Q: What surface does the nanobody cover on this peptidase S26 domain-containing protein from Alphaproteobacteria? Here are the sequences.

Target: MAWKVFRISGSSMYPTVNDGDFILAKNYKTTPTQGSVAVIQHPSLGVLIKRITSTSKPQTFVTRGDNNISLDSSTVGLVSDKEIKYQAIWRLSPQGISKLQIC

Starting nanobody: QVQLVESGGGLVQAGGSLRLSCGASGTINEIVMMGWYRQASGKQRELVASILDEDNTMYADSVKGRFTISRDNAKNTVYLQMNSLKPEDTAVYYCKAVDLIGDDLIQYWGQGTQVTVSS

The two are predicted to dock like this:
């Protein structure tokens, strides 16, 4: 299974990842995992990195940032499992390497 | 296990240049990142530069525009071109490699090479 590298831009996932960090990600084995950090191919916004939360509607997820400065962290809206491509698993930063938690 | 060997350190005048090399050998699976850290006497080890591939690099602010990291994946070797050297660049420079084994990342360090920049 091939690993993908993505560079983080912006602050919506602070403090989980910072602007300029890298993540290592790979495809979800099956259905996207509730509470994981996902790489999303959005039709109009391009590649996004957000935390996903399942909904009552099958194969449909709400996205959110991890920003704890404001409890209303930007939510991109609903995405389907077709747009959710990879799970971000490892964070690579100047301070070191850590595994991203599922929340 | 992975072994890292640094070379290219030494004494140089301020304004000069050095090129560091670090080769990885041993039981290598997939090195996803290589880099350089430095430790000046009495200070903590700090990132200088790291590279995943030619499009994905990090630099400390203090070296941006002066240092260039590059990598030869076929040789599992990382290079640091250090230009416009300053006395504050004086430190032991350590090579780092991150090997991906299954789903785990394993970090390896070299023994270090001294860089001394005289005024």
């Amino acid at each position: 299974m091939a690993w993908k590298v993505f560079r983080i831009s912006g602050s919506s996932m602070y403090p989980t990842v910072n602007d300029g960090d890298f993540i290592l990600a790979k495809n979800y084995k099956t259905t996207p995992t509730q509470g994981s950090v996902a790489v999303i191919q959005h039709p109009s916004l391009g590649v996004l990195i957000k935390r996903i939360t399942s909904t009552s509607k099958p194969q449909t997820f709400v996205t959110r940032g991890d920003n704890n400065i404001s409890l209303d962290s930007s939510t991109v809206g609903l995405v389907s499992d077709k747009e959710i491509k990879y799970q971000a698993i490892w964070r690579l930063s100047p301070q070191g390497i850590s595994k991203l938690q599922i929340c | 296990q992975v072994q890292l060997v640094e070379s290219g350190g030494g004494l140089v005048q301020a304004g000069g240049s050095l090129r560091l090399s670090c080769g990885a050998s041993g039981t290598i699976n997939e090195i996803v990142m290589m880099g350089w850290y430095r430790q000046a006497s009495g200070k903590q080890r700090e990132l200088v530069a790291s590279i995943l591939d030619e499009d994905n690099t990090m630099y400390a602010d203090s070296v941006k525009g002066r240092f260039t990291i590059s990598r030869d994946n076929a040789k599992n070797t990382v290079y640091l071109q250090m230009n416009s050297l300053k006395p504050e660049d004086t430190a032991v420079y350590y090579c780092k490699a991150v090997d991906l084994i299954g789903d785990d990342l394993i970090q390896y360090w070299g023994q270090g090479t001294q860089v001394t920049v005289s005024s």

A: It covers a largely hydrophobic patch of strands and loops. The target's strands supply Val5, Phe22, Leu24, Trp90, Leu92 and Ile97, along with the charged Lys26, and its loops add Trp3, Ser93 and Pro94. The binder meets them mainly through CDR2 and CDR3. Numbering runs sequentially along each chain, without an antibody scheme. All structures and outcomes here come from prediction, and no binding has been measured.

Q: What does swapping the binder's Asp104 to Glu in CDR3 do?

A: Predicted affinity is about unchanged. Asp104 only grazes target Trp90, while the longer Glu forms a salt bridge with target Lys99. Target Ile97 gains contact with binder Met33 but loses it with Leu105. These changes may offset each other, and the starting design remains the current lead.

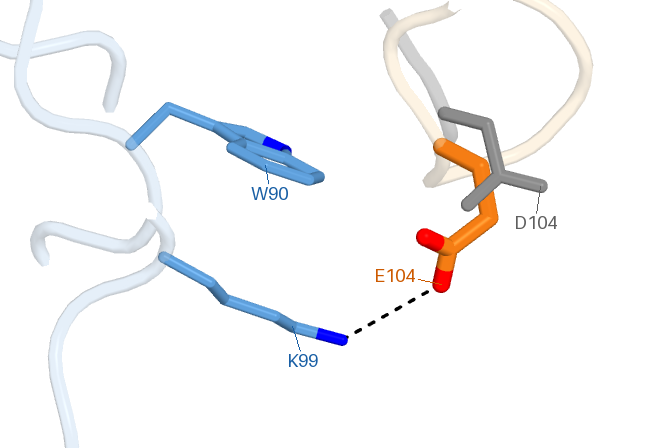
Asp104 to Glu near target Trp90 and Lys99, with the old side chain gray, the new one orange and target residues blue. Here and below, any dashes link polar atoms that lie close in one sampled model; some don't hold up in repeat predictions, and the text doesn't count them.

Q: What about Leu52 to Thr with Asn56 to Arg, both in CDR2?

A: This variant ranks lower. In the current lead, Leu52 rests against target Val5, Phe22 and Leu92, and Asn56 touches Phe22. The variant cannot be placed reliably, so its contacts are unknown. A small polar residue and a charged one may suit this greasy patch poorly, but their effects cannot be separated.

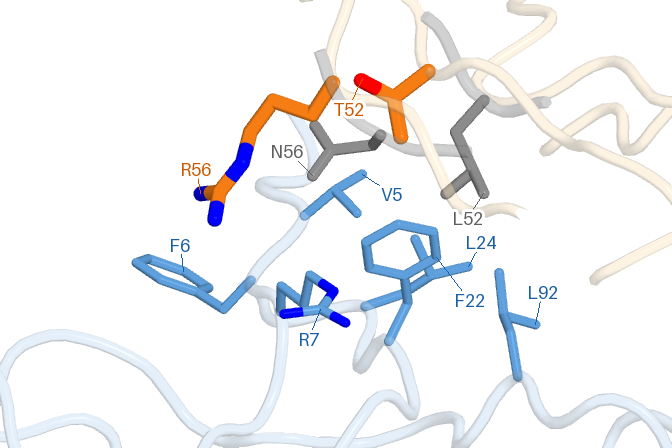
Leu52 to Thr and Asn56 to Arg, with target Val5, Phe6, Arg7, Phe22, Leu24 and Leu92.

Q: And Gln107 to Glu in CDR3?

A: It is expected to be a stronger binder and becomes the current lead. Both side chains lie against target Ile97, while the binder's framework Tyr37 gains a hydrogen bond to the backbone of target Pro94. A small shift in seating may help, though the contacts do not show why the charge would cause it.

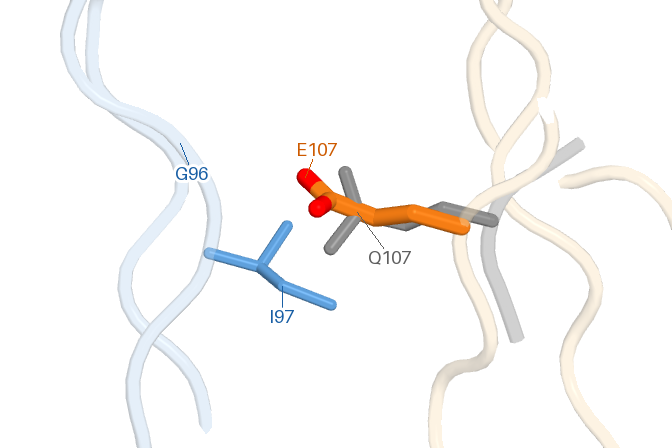
Gln107 to Glu beside target Gly96 and Ile97.

Q: How does Val32 to Ile in CDR1 fare alongside Asn56 to Gln?

A: Predicted affinity decreases. Ile32 settles against target Leu24, which Val only brushes, and Gln56 reaches target Val5 as well as Phe22. Both longer side chains touch more of the target, so the contacts do not explain the decline.

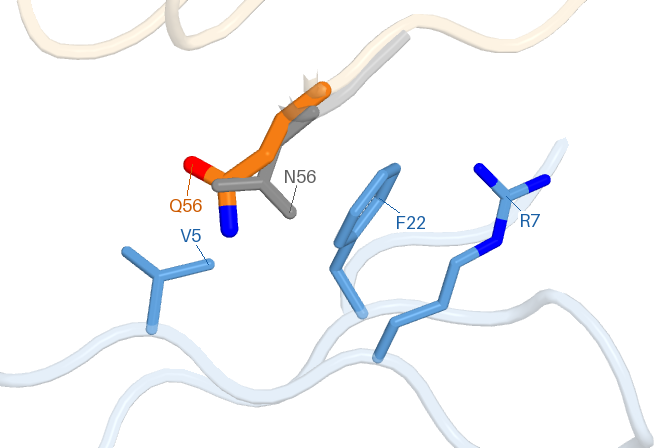
Asn56 to Gln with target Val5, Arg7 and Phe22.

Q: What happens in CDR3 with Gly102 to Ala and Asp103 to Glu?

A: The pair ranks lower. Position 102 hardly meets target Trp3 either way. Asp103 lies against Trp3, forms a salt bridge with target Lys26 and makes a backbone hydrogen bond to target Trp90. Glu keeps all this and also leans on Lys26. Its extra length or the loss of glycine's flexibility could strain the loop.

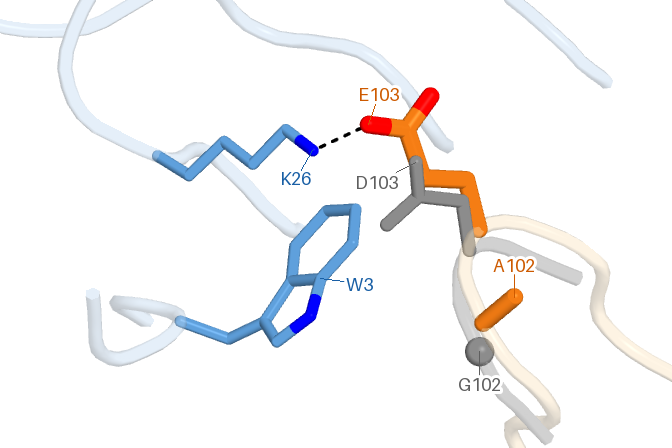
Gly102 to Ala and Asp103 to Glu near target Trp3 and Lys26.

Q: What if Leu52 goes to His and Glu107 to Lys?

A: The variant is expected to be a much weaker binder. The current lead has Leu52 against target Val5 and Phe22, and Glu107 against target Ile97, whereas this variant has no dependable predicted position. Either a polar ring on the hydrophobic patch or the charge reversal could be responsible.

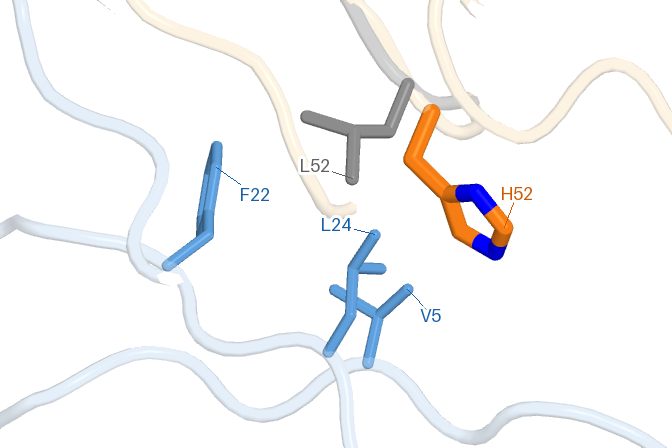
Leu52 to His with target Val5, Phe22 and Leu24.

Q: And Asp103 to Ala on its own?

A: Predicted affinity decreases sharply, and the way the binder sits becomes uncertain. Ala cannot form Asp's salt bridge with target Lys26 and offers less surface to target Trp3. Since this is the only swap, the Asp side chain appears to be an important anchor for CDR3.

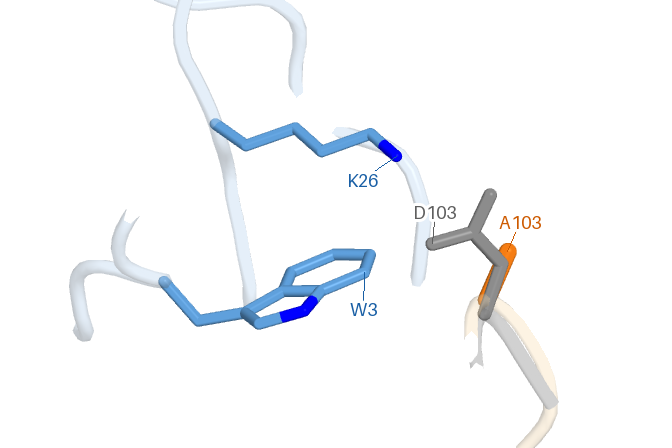
Asp103 to Ala beside target Trp3 and Lys26.

Q: What comes of Met33 to Glu in CDR1?

A: It ranks higher and takes over as the current lead, keeping Glu107. Met and Glu both touch target Leu92, and no new salt bridge appears, so the contacts leave the gain unexplained.

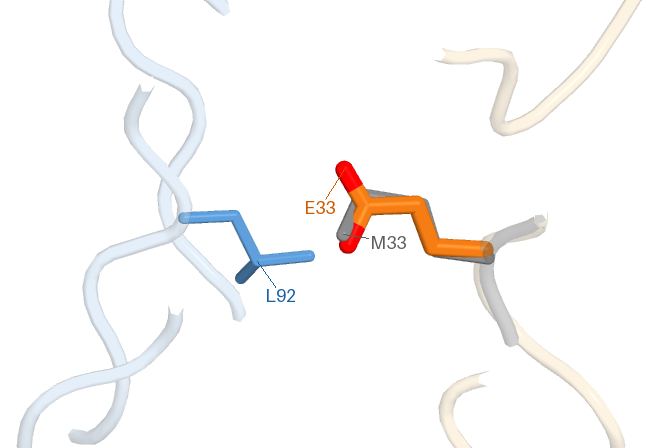
Met33 to Glu next to target Leu92.

Q: How about Leu52 to Met together with Asp53 to Leu in CDR2?

A: Predicted affinity increases, and both swaps join the current lead. Met52 keeps the contacts with target Val5, Phe22 and Leu92. Asp53 has no consistent partner, but Leu53 nestles against target Trp3 and Val5. Binder Glu54 also gains a salt bridge with target Lys4, while Glu33 loses its packing with Leu92 and binder Thr57 loses a backbone hydrogen bond to target Arg7. Covering more hydrophobic surface plausibly helps, though the credit belongs to the pair.

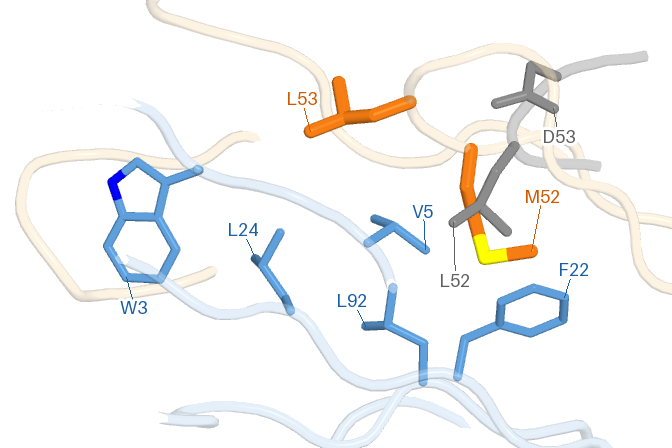
Leu52 to Met and Asp53 to Leu, with target Trp3, Val5, Phe22, Leu24 and Leu92.

Q: What do Leu53 to Tyr and, in CDR3, Leu105 to Phe do?

A: Together they are expected to make a weaker binder. Tyr53 keeps target Trp3 but loses Val5, and Phe105 keeps target Trp90 and Ile97 but loses Leu24. Binder Glu30 gains a hydrogen bond to Trp3 and Leu100 meets Trp90. However, Asp103 parts from Trp3 and Lys26, and Met58 from Pro94. The bulky rings may push the loops out of place.

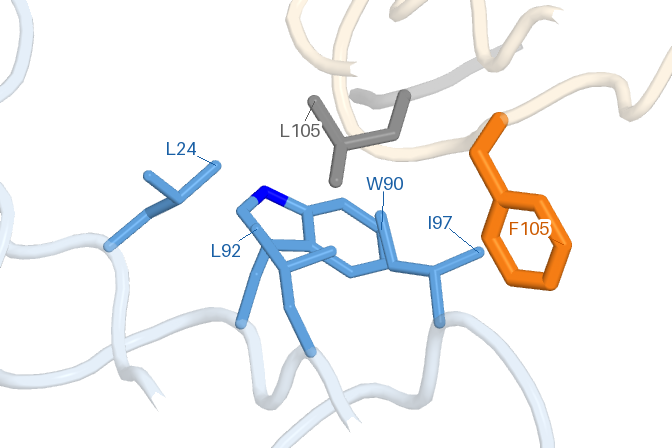
Leu105 to Phe among target Leu24, Trp90, Leu92 and Ile97.

Q: And Glu54 to Tyr in CDR2?

A: This variant ranks lower. Tyr gives up the salt bridge with target Lys4 for a hydrogen bond to the backbone of target Trp3 and contact with target Val5, which binder Met52 no longer touches. The charge pair seems worth more than these replacements.

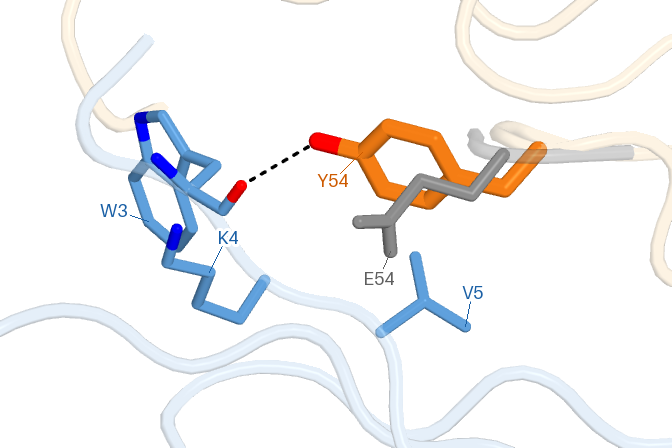
Glu54 to Tyr with target Trp3, Lys4 and Val5.

Q: What is the effect of Met52 to Lys?

A: Predicted affinity decreases steeply. Lys still reaches target Phe22 and Leu92 but loses Val5. The salt bridge from binder Glu54 to Lys4 disappears, as does Met58's contact with target Ser93. Lys resembles Met in length, but its charge is probably costly among hydrophobic residues.

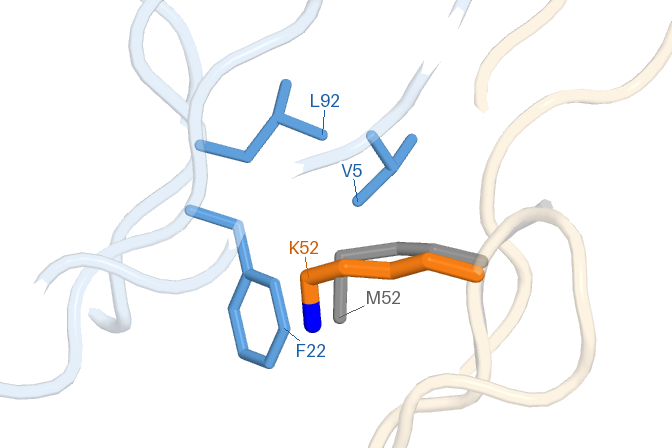
Met52 to Lys with target Val5, Phe22 and Leu92.

Q: And Met52 to Val?

A: It is expected to be a weaker binder than the current lead, though the drop is smaller than with Lys. Val also keeps target Phe22 and Leu92 and loses Val5. Binder Asn56 leaves Val5 too, and Glu54 loses its bridge to Lys4. Val is hydrophobic but seems too short to span the patch.

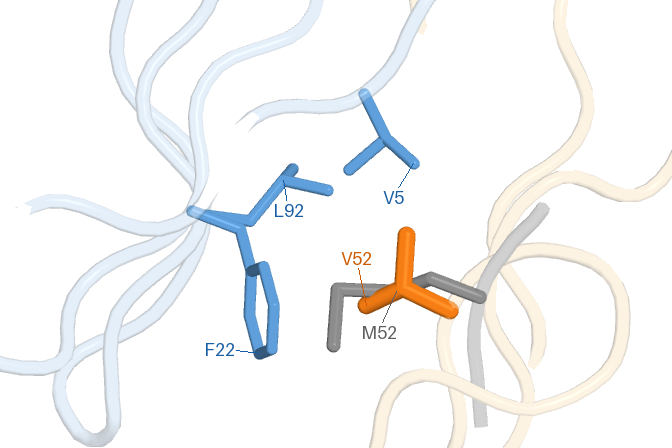
Met52 to Val with target Val5, Phe22 and Leu92.

Q: What about Leu53 to Glu?

A: It ranks far lower. Glu keeps target Val5 but loses Trp3. Binder Glu33 regains Leu92, yet Asn56 loses Val5 and the bridge from Glu54 to Lys4 breaks. This suggests that position 53 needs a nonpolar side chain against the tryptophan ring.

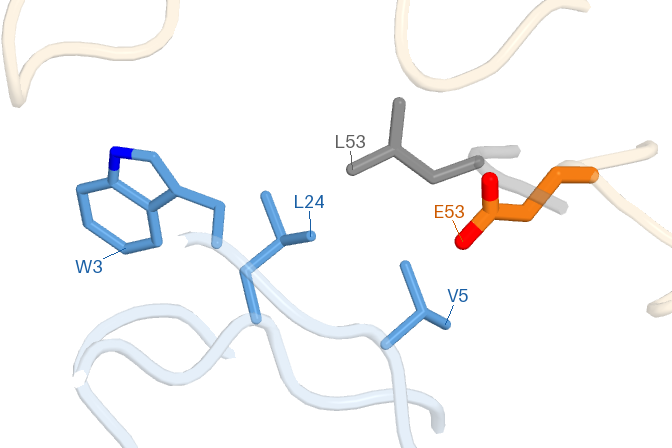
Leu53 to Glu near target Trp3, Val5 and Leu24.

Q: How does Leu105 to Met do?

A: Predicted affinity decreases. Met holds target Trp90 and Ile97 but, like Phe, misses Leu24. Binder Leu100 picks up Trp90, while Tyr37 loses its hydrogen bond to Pro94, Glu54 its bridge to Lys4, and Asn56 its contact with Val5. Leucine's branched shape may seat the whole binder better.

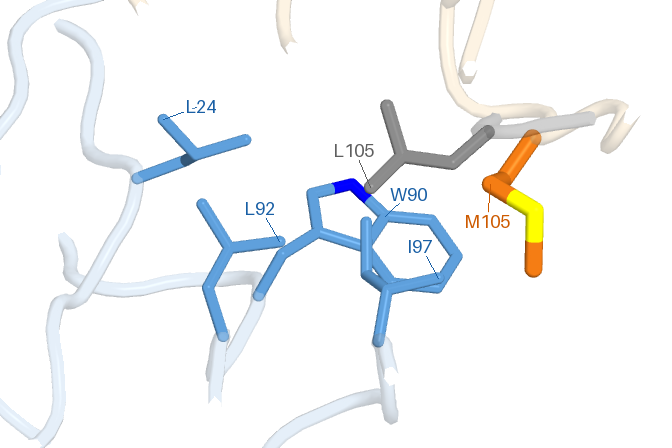
Leu105 to Met among target Leu24, Trp90, Leu92 and Ile97.

Q: What if Met52 returns to Leu while Met58, also in CDR2, goes to Ile?

A: The variant is expected to be a far weaker binder. Both residues now touch only target Phe22: position 52 loses Val5 and Leu92, and position 58 loses Ser93 and Pro94. Binder Tyr37 also releases Pro94, and Asp103 slips off Trp3. Leu52 covers its patch in the starting design, so Ile58 or the combination may be the trouble.

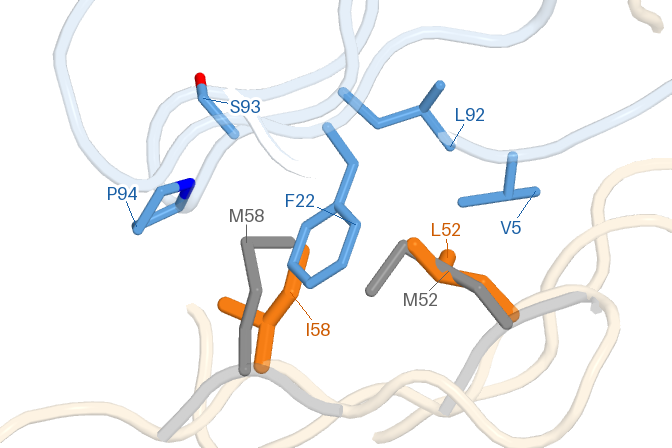
Met52 to Leu and Met58 to Ile, with target Val5, Phe22, Leu92, Ser93 and Pro94.

Q: What about Glu33 back to Met, with Asp103 to Leu?

A: That combination ranks lower. Position 33 only skims target Leu92 and Ile97 either way. Leu103 rests against target Trp3 and Lys26 and keeps the backbone hydrogen bond to Trp90, but cannot form the salt bridge. Binder Tyr37 also loses its bond to Pro94. The missing charge pair may matter, though the variant also undoes a favorable swap.

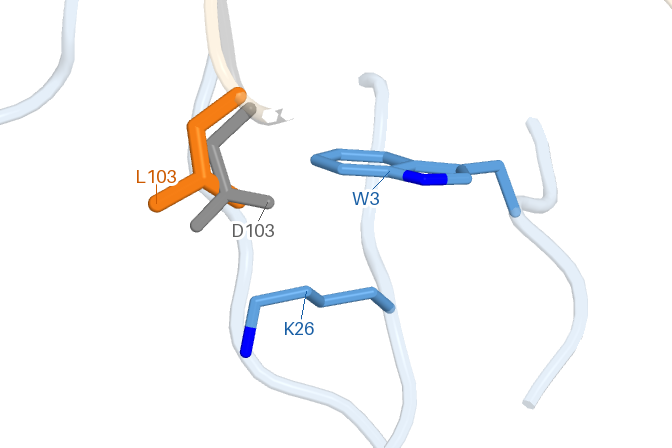
Asp103 to Leu beside target Trp3 and Lys26.

Q: And Glu54 to Asn with Asp103 to Glu?

A: Predicted affinity decreases. Neutral Asn54 loses the salt bridge with target Lys4 and finds no lasting partner. Glu103 again preserves Asp's interactions and adds packing with target Lys26. The lost bridge is a plausible cause, but a cost from Glu103 cannot be excluded.

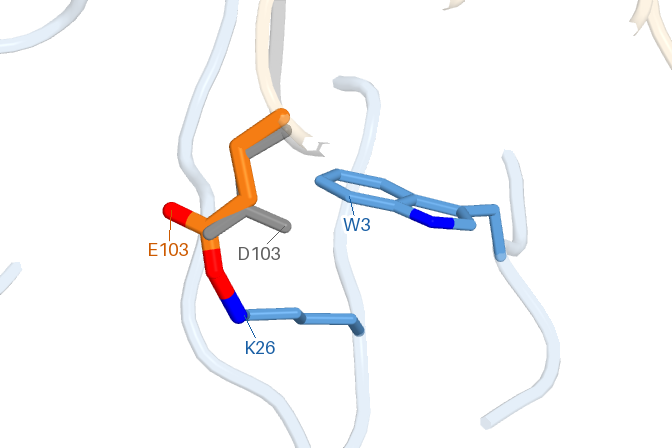
Asp103 to Glu beside target Trp3 and Lys26.

Q: Which design comes out best overall?

A: The one carrying Met33 to Glu, Leu52 to Met, Asp53 to Leu and Gln107 to Glu. It ranks far higher than the start, and its interface is predicted with confidence.

Final nanobody: QVQLVESGGGLVQAGGSLRLSCGASGTINEIVEMGWYRQASGKQRELVASIMLEDNTMYADSVKGRFTISRDNAKNTVYLQMNSLKPEDTAVYYCKAVDLIGDDLIEYWGQGTQVTVSS

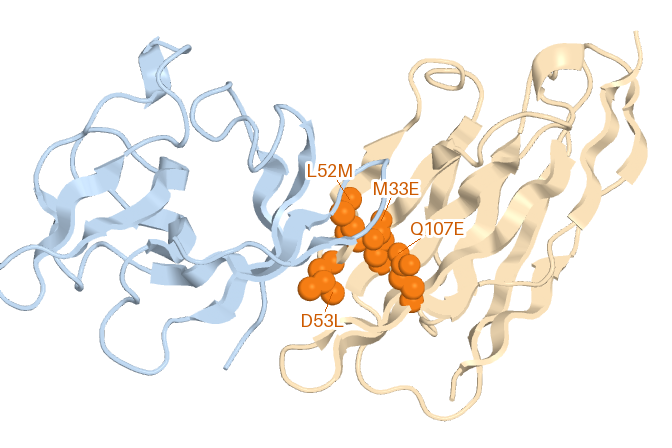
The whole final complex, with the target pale blue, the binder pale orange and side chains that differ from the start as orange spheres.

Q: What does this target want from a binder?

A: The predictions favor well-fitted hydrophobic side chains flanked by acidic ones. In CDR2, that means Met52 across target Val5, Phe22 and Leu92, Leu53 against Trp3 and Val5, and Met58 reaching Phe22, Ser93 and Pro94. In CDR3, Leu105 fits Leu24, Trp90 and Ile97. Binder Asp103 and Glu54 pair with target Lys26 and Lys4, respectively. Glu is also favored at binder positions 33 and 107, for less clear reasons.

The predictions argue against charge at 52 or 53, a short side chain at 52, replacing Leu105, and removing the acid at 54 or 103. Aromatic rings at 53 and 105 are disfavored as a pair, and extra contacts alone do not ensure higher predicted affinity.